# Nanobody substitutions at a helix-and-loop site on a SAM domain-containing protein

A surface that mixes hydrocarbon, amide and charged groups poses a problem of balance: burying nonpolar side chains is favorable, but stripping water from their polar neighbors is costly unless they gain new partners. The target here, a SAM domain-containing protein from teleost fish, presents such a mixture. All structures and binding effects below are computed predictions, not measurements.

Target sequence, possibly a single domain: MGHSCDISRMHCGIFVSKRVSLWSVEDVFEWVKDQFPAHTSMLHTAIIQHAISGRALLRLKDYHLEVLGVESEQQQKEILQDLLLLRVQEEINELSDICSATSAGL

Starting nanobody (VHH): QLQLVESGGGLVQAGGSMRLSCAASGFISGYVMGWHRQAPGKQRELVAKIFLTVTYYDDSVKGRFTISRDNTKNTVYLQMNSLKVEDTAVYYCAARLNGTRRGSTYWGQGTQVTVSS

Numbering is sequential along each chain and follows no antibody scheme. All substitutions lie in the binder's complementarity-determining regions (CDRs). Each candidate is made from, and compared with, the working design, meaning the best sequence so far.

## CDR3 and CDR1

The first candidate changes Phe27 to Gly in CDR1 and Leu97 to Phe in CDR3. The starting design cannot be placed reliably on the target, so its contacts are unknown. Once both substitutions are in the sequence, predicted affinity is lower. Placement remains uncertain, leaving no contacts to explain the decline.

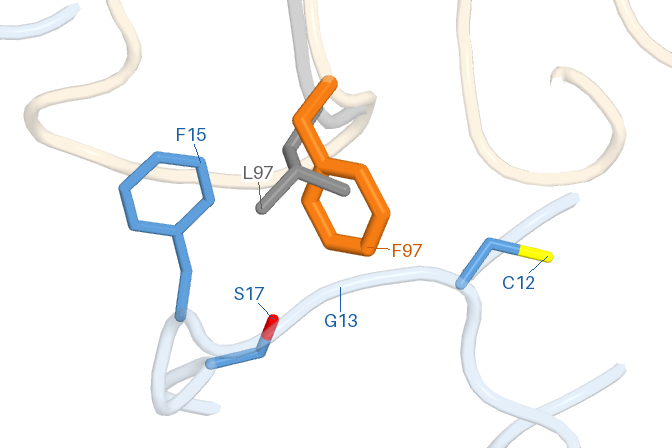
Leu97 to Phe, with the old side chain in gray, the new one in orange, and target Cys12, Gly13, Phe15 and Ser17 in blue. These views use one predicted model apiece and draw its polar contacts as dashes; only those that persist from model to model count as bonds in the text.

Here Leu97 to Tyr and Gly99 to Lys are examined, both in CDR3. Modelled binding is diminished, again without a dependable pose. Replacing glycine may restrict the loop's backbone, but the two effects cannot be separated.

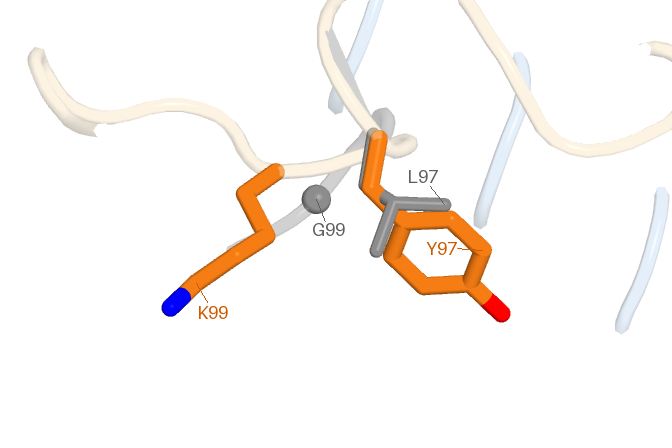
Leu97 to Tyr and Gly99 to Lys, with the old binder overlaid on the new pose and no target residue near enough to draw.

Leu97 to Asp with Asn98 to Arg, placing opposite charges side by side in CDR3: a worse predicted binder. No partner can be assigned to either charge.

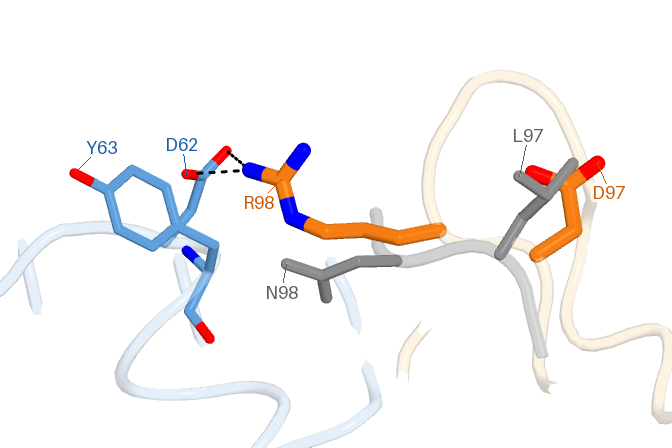
Leu97 to Asp and Asn98 to Arg, overlaid in the new pose, with target Asp62 and Tyr63.

Introducing Gly30 to Tyr in CDR1 and Asn98 to Leu in CDR3 decreases computed affinity. The pair adds bulk and removes a hydrogen-bonding amide, but the pose is too uncertain to show which matters.

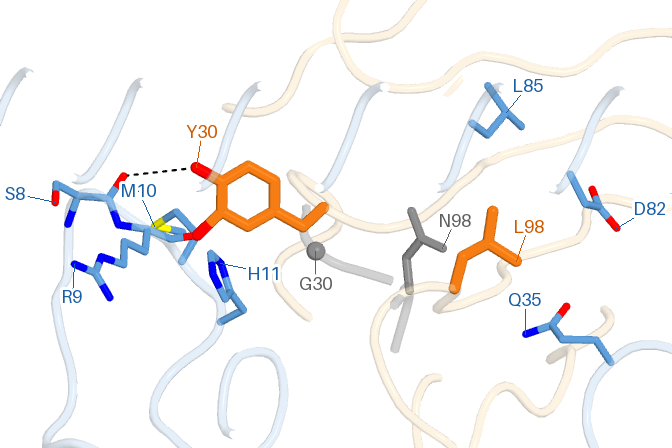
Gly30 to Tyr and Asn98 to Leu, with target residues including Met10, Gln35 and Leu85.

## CDR2 and CDR1

Against the target, the CDR2 variant with Phe51 to Ser and Thr55 to Tyr is predicted to perform worse than the working design. One aromatic ring is lost and another gained, with no reliable contacts to interpret.

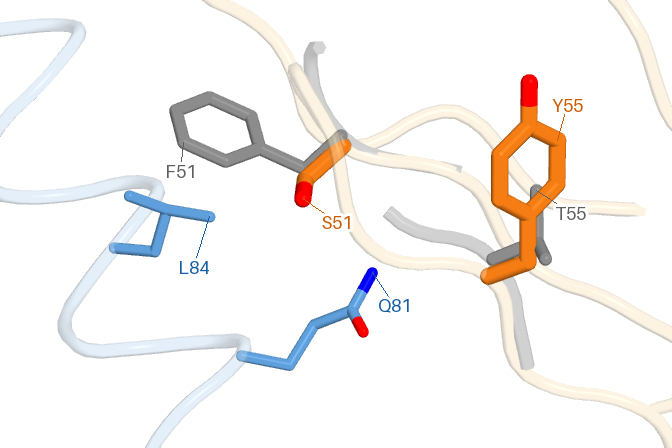
Phe51 to Ser and Thr55 to Tyr, overlaid in the new pose, with target Gln81 and Leu84.

Once Phe27 to Leu and Gly30 to Val are in CDR1, affinity is expected to be lower. The pose stays unresolved, though branched valine may fit poorly in a backbone shaped around glycine.

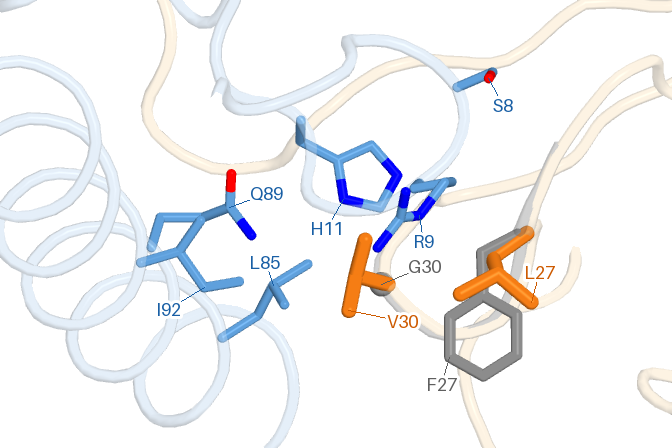
Phe27 to Leu and Gly30 to Val, overlaid in the new pose, with target residues including His11, Leu85 and Ile92.

Here Gly30 to Asp in CDR1 and Tyr56 to Asp in CDR2 are examined. Predicted binding is diminished, and the starting sequence remains the working design. Carboxylates are costly to bury, but without a trustworthy pose that explanation is conjecture.

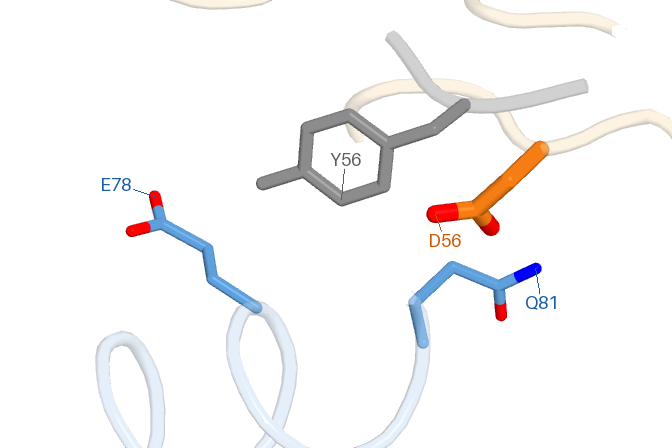
Tyr56 to Asp, with target Glu78 and Gln81.

Tyr56 to Phe in CDR2 with Gly103 to Ser in CDR3: a better predicted binder, and the new working design. The nanobody now adopts a defined pose, with Phe56 against target Gln81 and Leu85, while Ser103 makes no lasting contact. Removing the hydroxyl plausibly eases burial of the ring on this helix, although Ser103 could contribute by shaping CDR3.

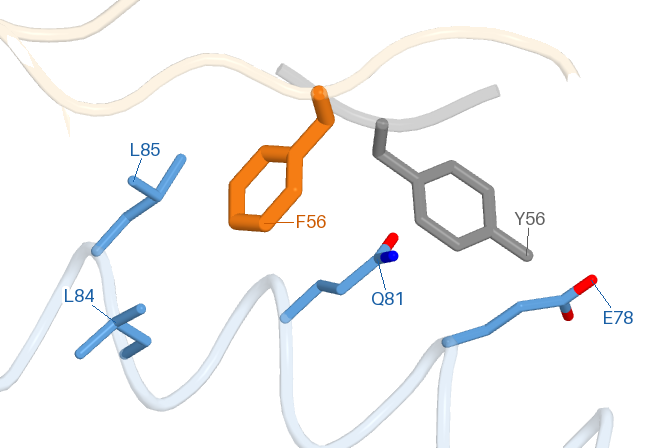
Tyr56 to Phe, with target Glu78, Gln81, Leu84 and Leu85.

The next candidate changes Phe51 to Gln and Leu52 to Ile in CDR2. Phe51 covers target Leu85, Val88 and Gln89, and Leu52 rests on target Ile92. Introducing the pair sharply decreases predicted affinity, and the defined pose is lost. A flexible amide is probably a poor replacement for a ring on this largely nonpolar stripe, though altered branching at position 52 may also matter.

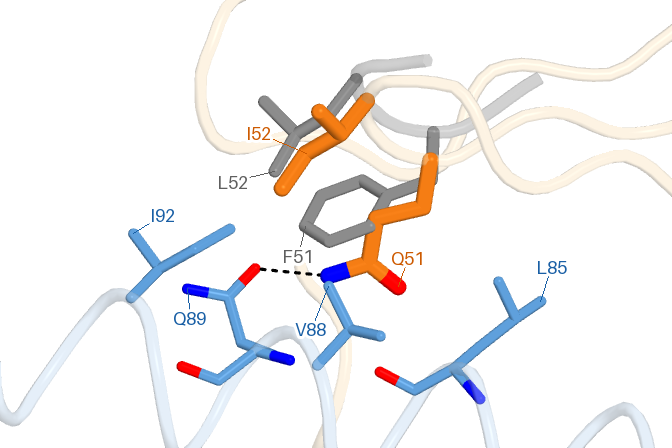
Phe51 to Gln and Leu52 to Ile, with target Leu85, Val88, Gln89 and Ile92.

## CDR3 and the polar contacts

Phe27 to Gly is now paired with Gly99 to Leu. Phe27 has no persistent partner, and Gly99 grazes target Trp31 and Leu86. This variant is predicted to perform worse than the working design. In a shifted pose, Leu99 meets target Gln89 and binder Arg96 forms a salt bridge with target Asp82. However, binder Arg101 and Arg102 lose contacts with target Asp34 and Gln35, suggesting that the larger side chain displaces the adjoining loop.

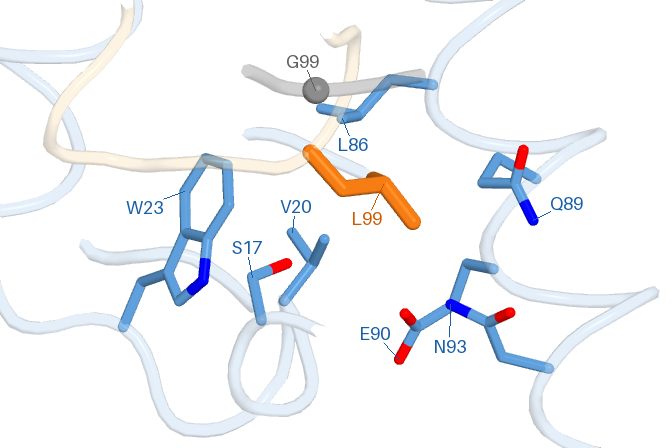
Gly99 to Leu, with target residues including Trp23, Leu86 and Gln89.

Asn98 to Ala and Arg101 to Pro both alter CDR3. Asn98 lies against target Leu85 and hydrogen-bonds to its backbone, while Arg101 leans on target Asp34. Once both substitutions are present, computed affinity is far lower, with no reliable pose. Alanine cannot make the side-chain hydrogen bond and proline constrains the loop, so either could be responsible.

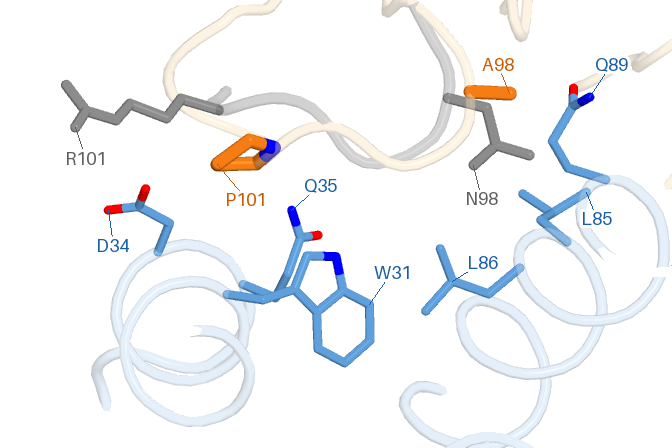
Asn98 to Ala and Arg101 to Pro, with target residues including Asp34, Leu85 and Gln89.

Here Lys49 to Arg in CDR2 is examined with Gly99 to Leu. Lys49 forms a salt bridge with target Asp82, and Gly99 just reaches target Trp31 and Leu86. Modelled binding is greatly diminished, and placement becomes uncertain. Arginine keeps the charge, but its broader head may fit poorly, compounding any crowding from Leu99.

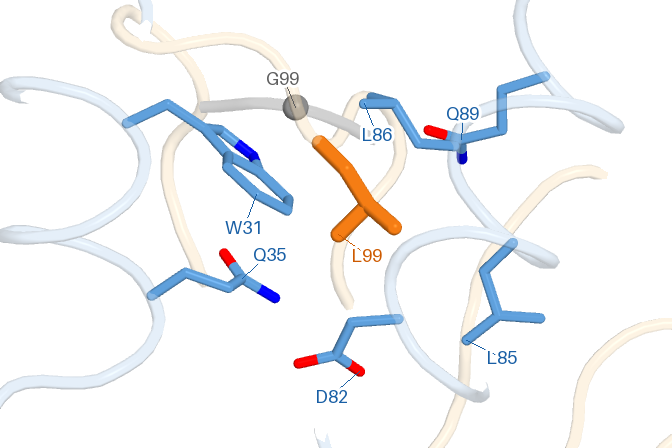
Gly99 to Leu, with target residues including Trp31, Asp82 and Leu86.

In CDR3, Leu97 has no stable target contact, and Thr100 brushes target Phe15, Asp34 and Gln35. Leu97 to Lys with Thr100 to Ser: a better predicted binder, so both are carried forward. Lys97 also lacks a steady partner, and Ser100 only skims target Trp23 and Trp31. As the pose shifts, binder Phe51 reaches target Ile92, binder Arg96 hydrogen-bonds to the backbone of target Asp34, and binder Arg101 moves from that aspartate to target Trp23. These indirect gains may outweigh the contacts that binder Arg102 loses with target Asp34 and Gln35.

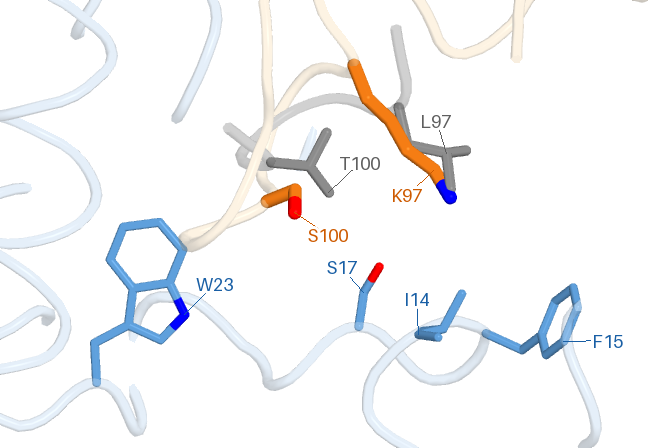
Leu97 to Lys and Thr100 to Ser, with target Ile14, Phe15, Ser17 and Trp23.

Asn98 to Arg replaces the amide bonded to the backbone of target Leu85, and Ser100 to Val replaces a light contact with target Trp23 and Trp31. Introducing both greatly decreases expected affinity and leaves no dependable pose. Every candidate replacing Asn98 has fared worse, which suggests that its compact amide matters, although it is never changed alone.

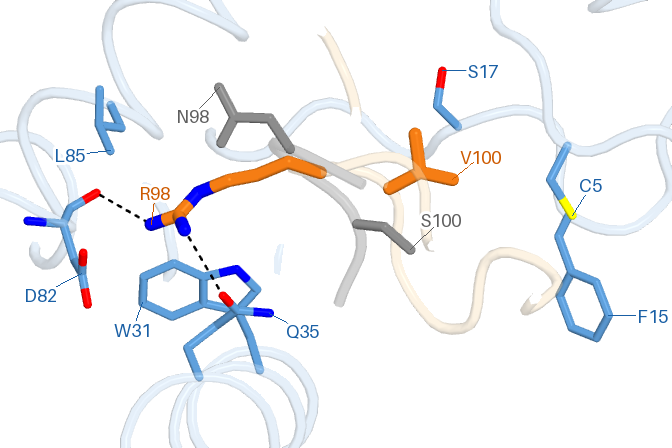
Asn98 to Arg and Ser100 to Val, with target residues including Phe15, Trp31 and Leu85.

Lys97 to Glu reverses a charge with no steady partner. The accompanying Arg101 to Pro replaces a residue that contacts target Trp23, forms a salt bridge with target Asp27 and shares a backbone hydrogen bond with target Trp31. The variant is predicted to perform about on par with the working design and is not kept. Pro101 rests on target Trp23 and Asp27 without those polar bonds, while binder Phe51 and Arg96 lose contacts with target Gln89 and Asp34, respectively. The contacts do not explain this tolerance, but it hints that Asn98 to Ala drove the earlier decline involving proline.

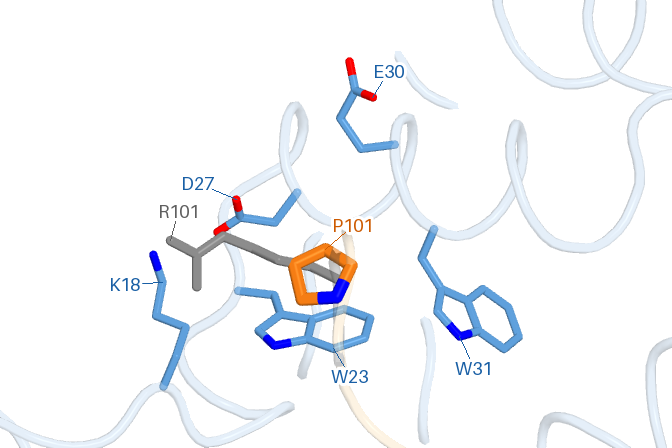
Arg101 to Pro, with target residues including Trp23, Asp27 and Trp31.

## The helix face and the target's N-terminal loop

Val54 to Ile enlarges a CDR2 residue lying on target Leu85, while Ser100 to Thr restores the original residue at a position grazing target Trp23 and Trp31. Once both are in the sequence, predicted affinity is higher, and this becomes the working design. Ile54 lightly touches target Leu84 and Val88, and Thr100 skims target Gly13 to Phe15, Asp34 and Gln35.

The benefit may come from a shift in pose. Binder Asn98 gains a hydrogen bond to target Gln89, and binder Arg101 settles on target Gly13 and Phe15. In exchange, binder Phe51 and Leu52 lose packing on target Gln89 and Ile92, respectively, and binder Arg96 releases the backbone of target Asp34.

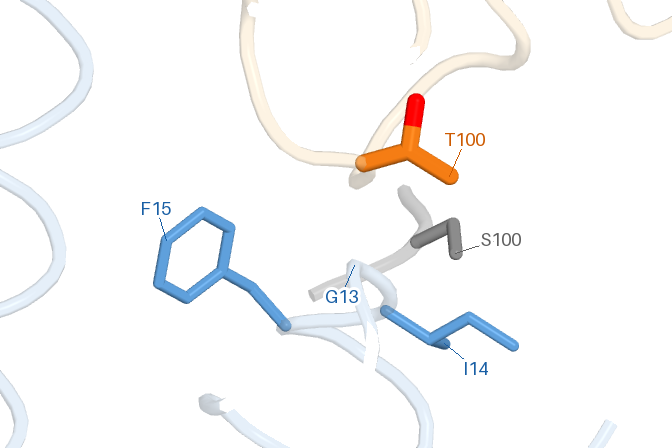
Ser100 to Thr, overlaid in the new pose, with target Gly13, Ile14 and Phe15.

Here Val32 to Ala in CDR1 and Leu52 to Phe in CDR2 are examined. Val32 sits against target Leu85, and Leu52 brushes target Val88 and Ile92. Predicted binding is greatly diminished. Phe52 contacts target Ile92 and binder Lys49 reaches target Leu85, but Ala32 makes no lasting contact. Binder Asn98 also loses its hydrogen bonds, and binder Arg101 no longer rests on target Gly13. Valine may support this arrangement, although the larger ring could equally disturb it.

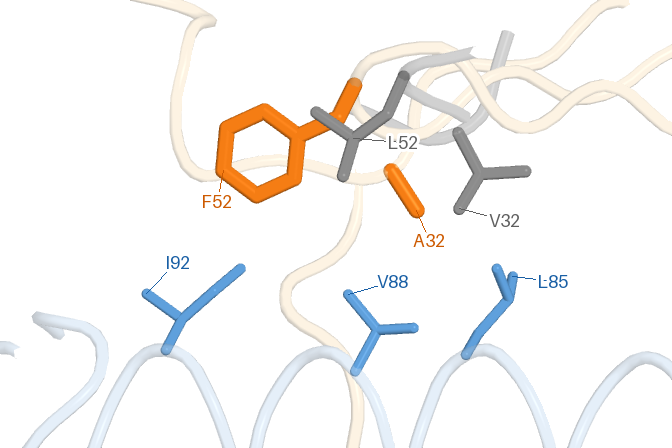
Val32 to Ala and Leu52 to Phe, with target Leu85, Val88 and Ile92.

## The whole interface

The best design carries Val54 to Ile, Tyr56 to Phe, Leu97 to Lys and Gly103 to Ser. It is predicted to bind far better than the start, with moderate confidence in the modelled interface.

Final sequence: QLQLVESGGGLVQAGGSMRLSCAASGFISGYVMGWHRQAPGKQRELVAKIFLTITFYDDSVKGRFTISRDNTKNTVYLQMNSLKVEDTAVYYCAARKNGTRRSSTYWGQGTQVTVSS

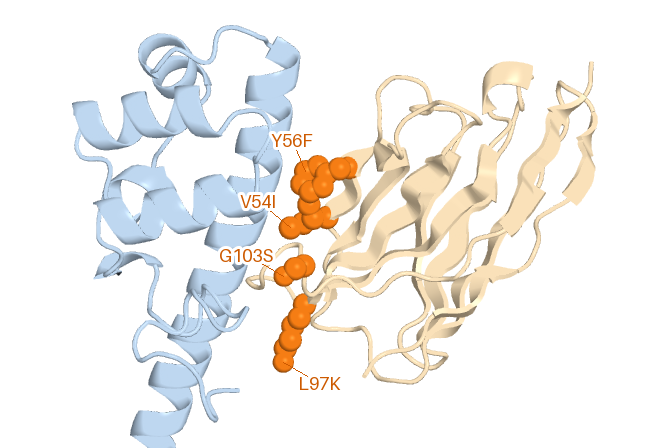
The final complex, with the target in pale blue, the binder in pale orange and side chains that differ from the start as orange spheres.

The predictions favor nonpolar cover for target Leu85, Val88 and Ile92, supplied by binder Val32, Phe51 and Phe56. Beside this patch, they favor a compact amide at binder position 98, bonding to target Gln89 and the backbone of target Leu85. Complementary charges border it, with binder Lys49 pairing with target Asp82 and framework Asp59 with target Lys77.

CDR3 holds the other side of the site. Its Gly99 makes backbone hydrogen bonds with target Phe15 and Val16, and its Arg96, Arg101 and Arg102 engage target Asp34 and Gln35, with Arg101 also bonding to the backbone of target Met10 and Gly13.

The predictions disfavor replacing binder Asn98, enlarging Gly99 or making position 51 polar, and more tentatively shrinking Val32 or exchanging Lys49 for arginine. Because every candidate carries two substitutions, each preference at a single position remains an inference.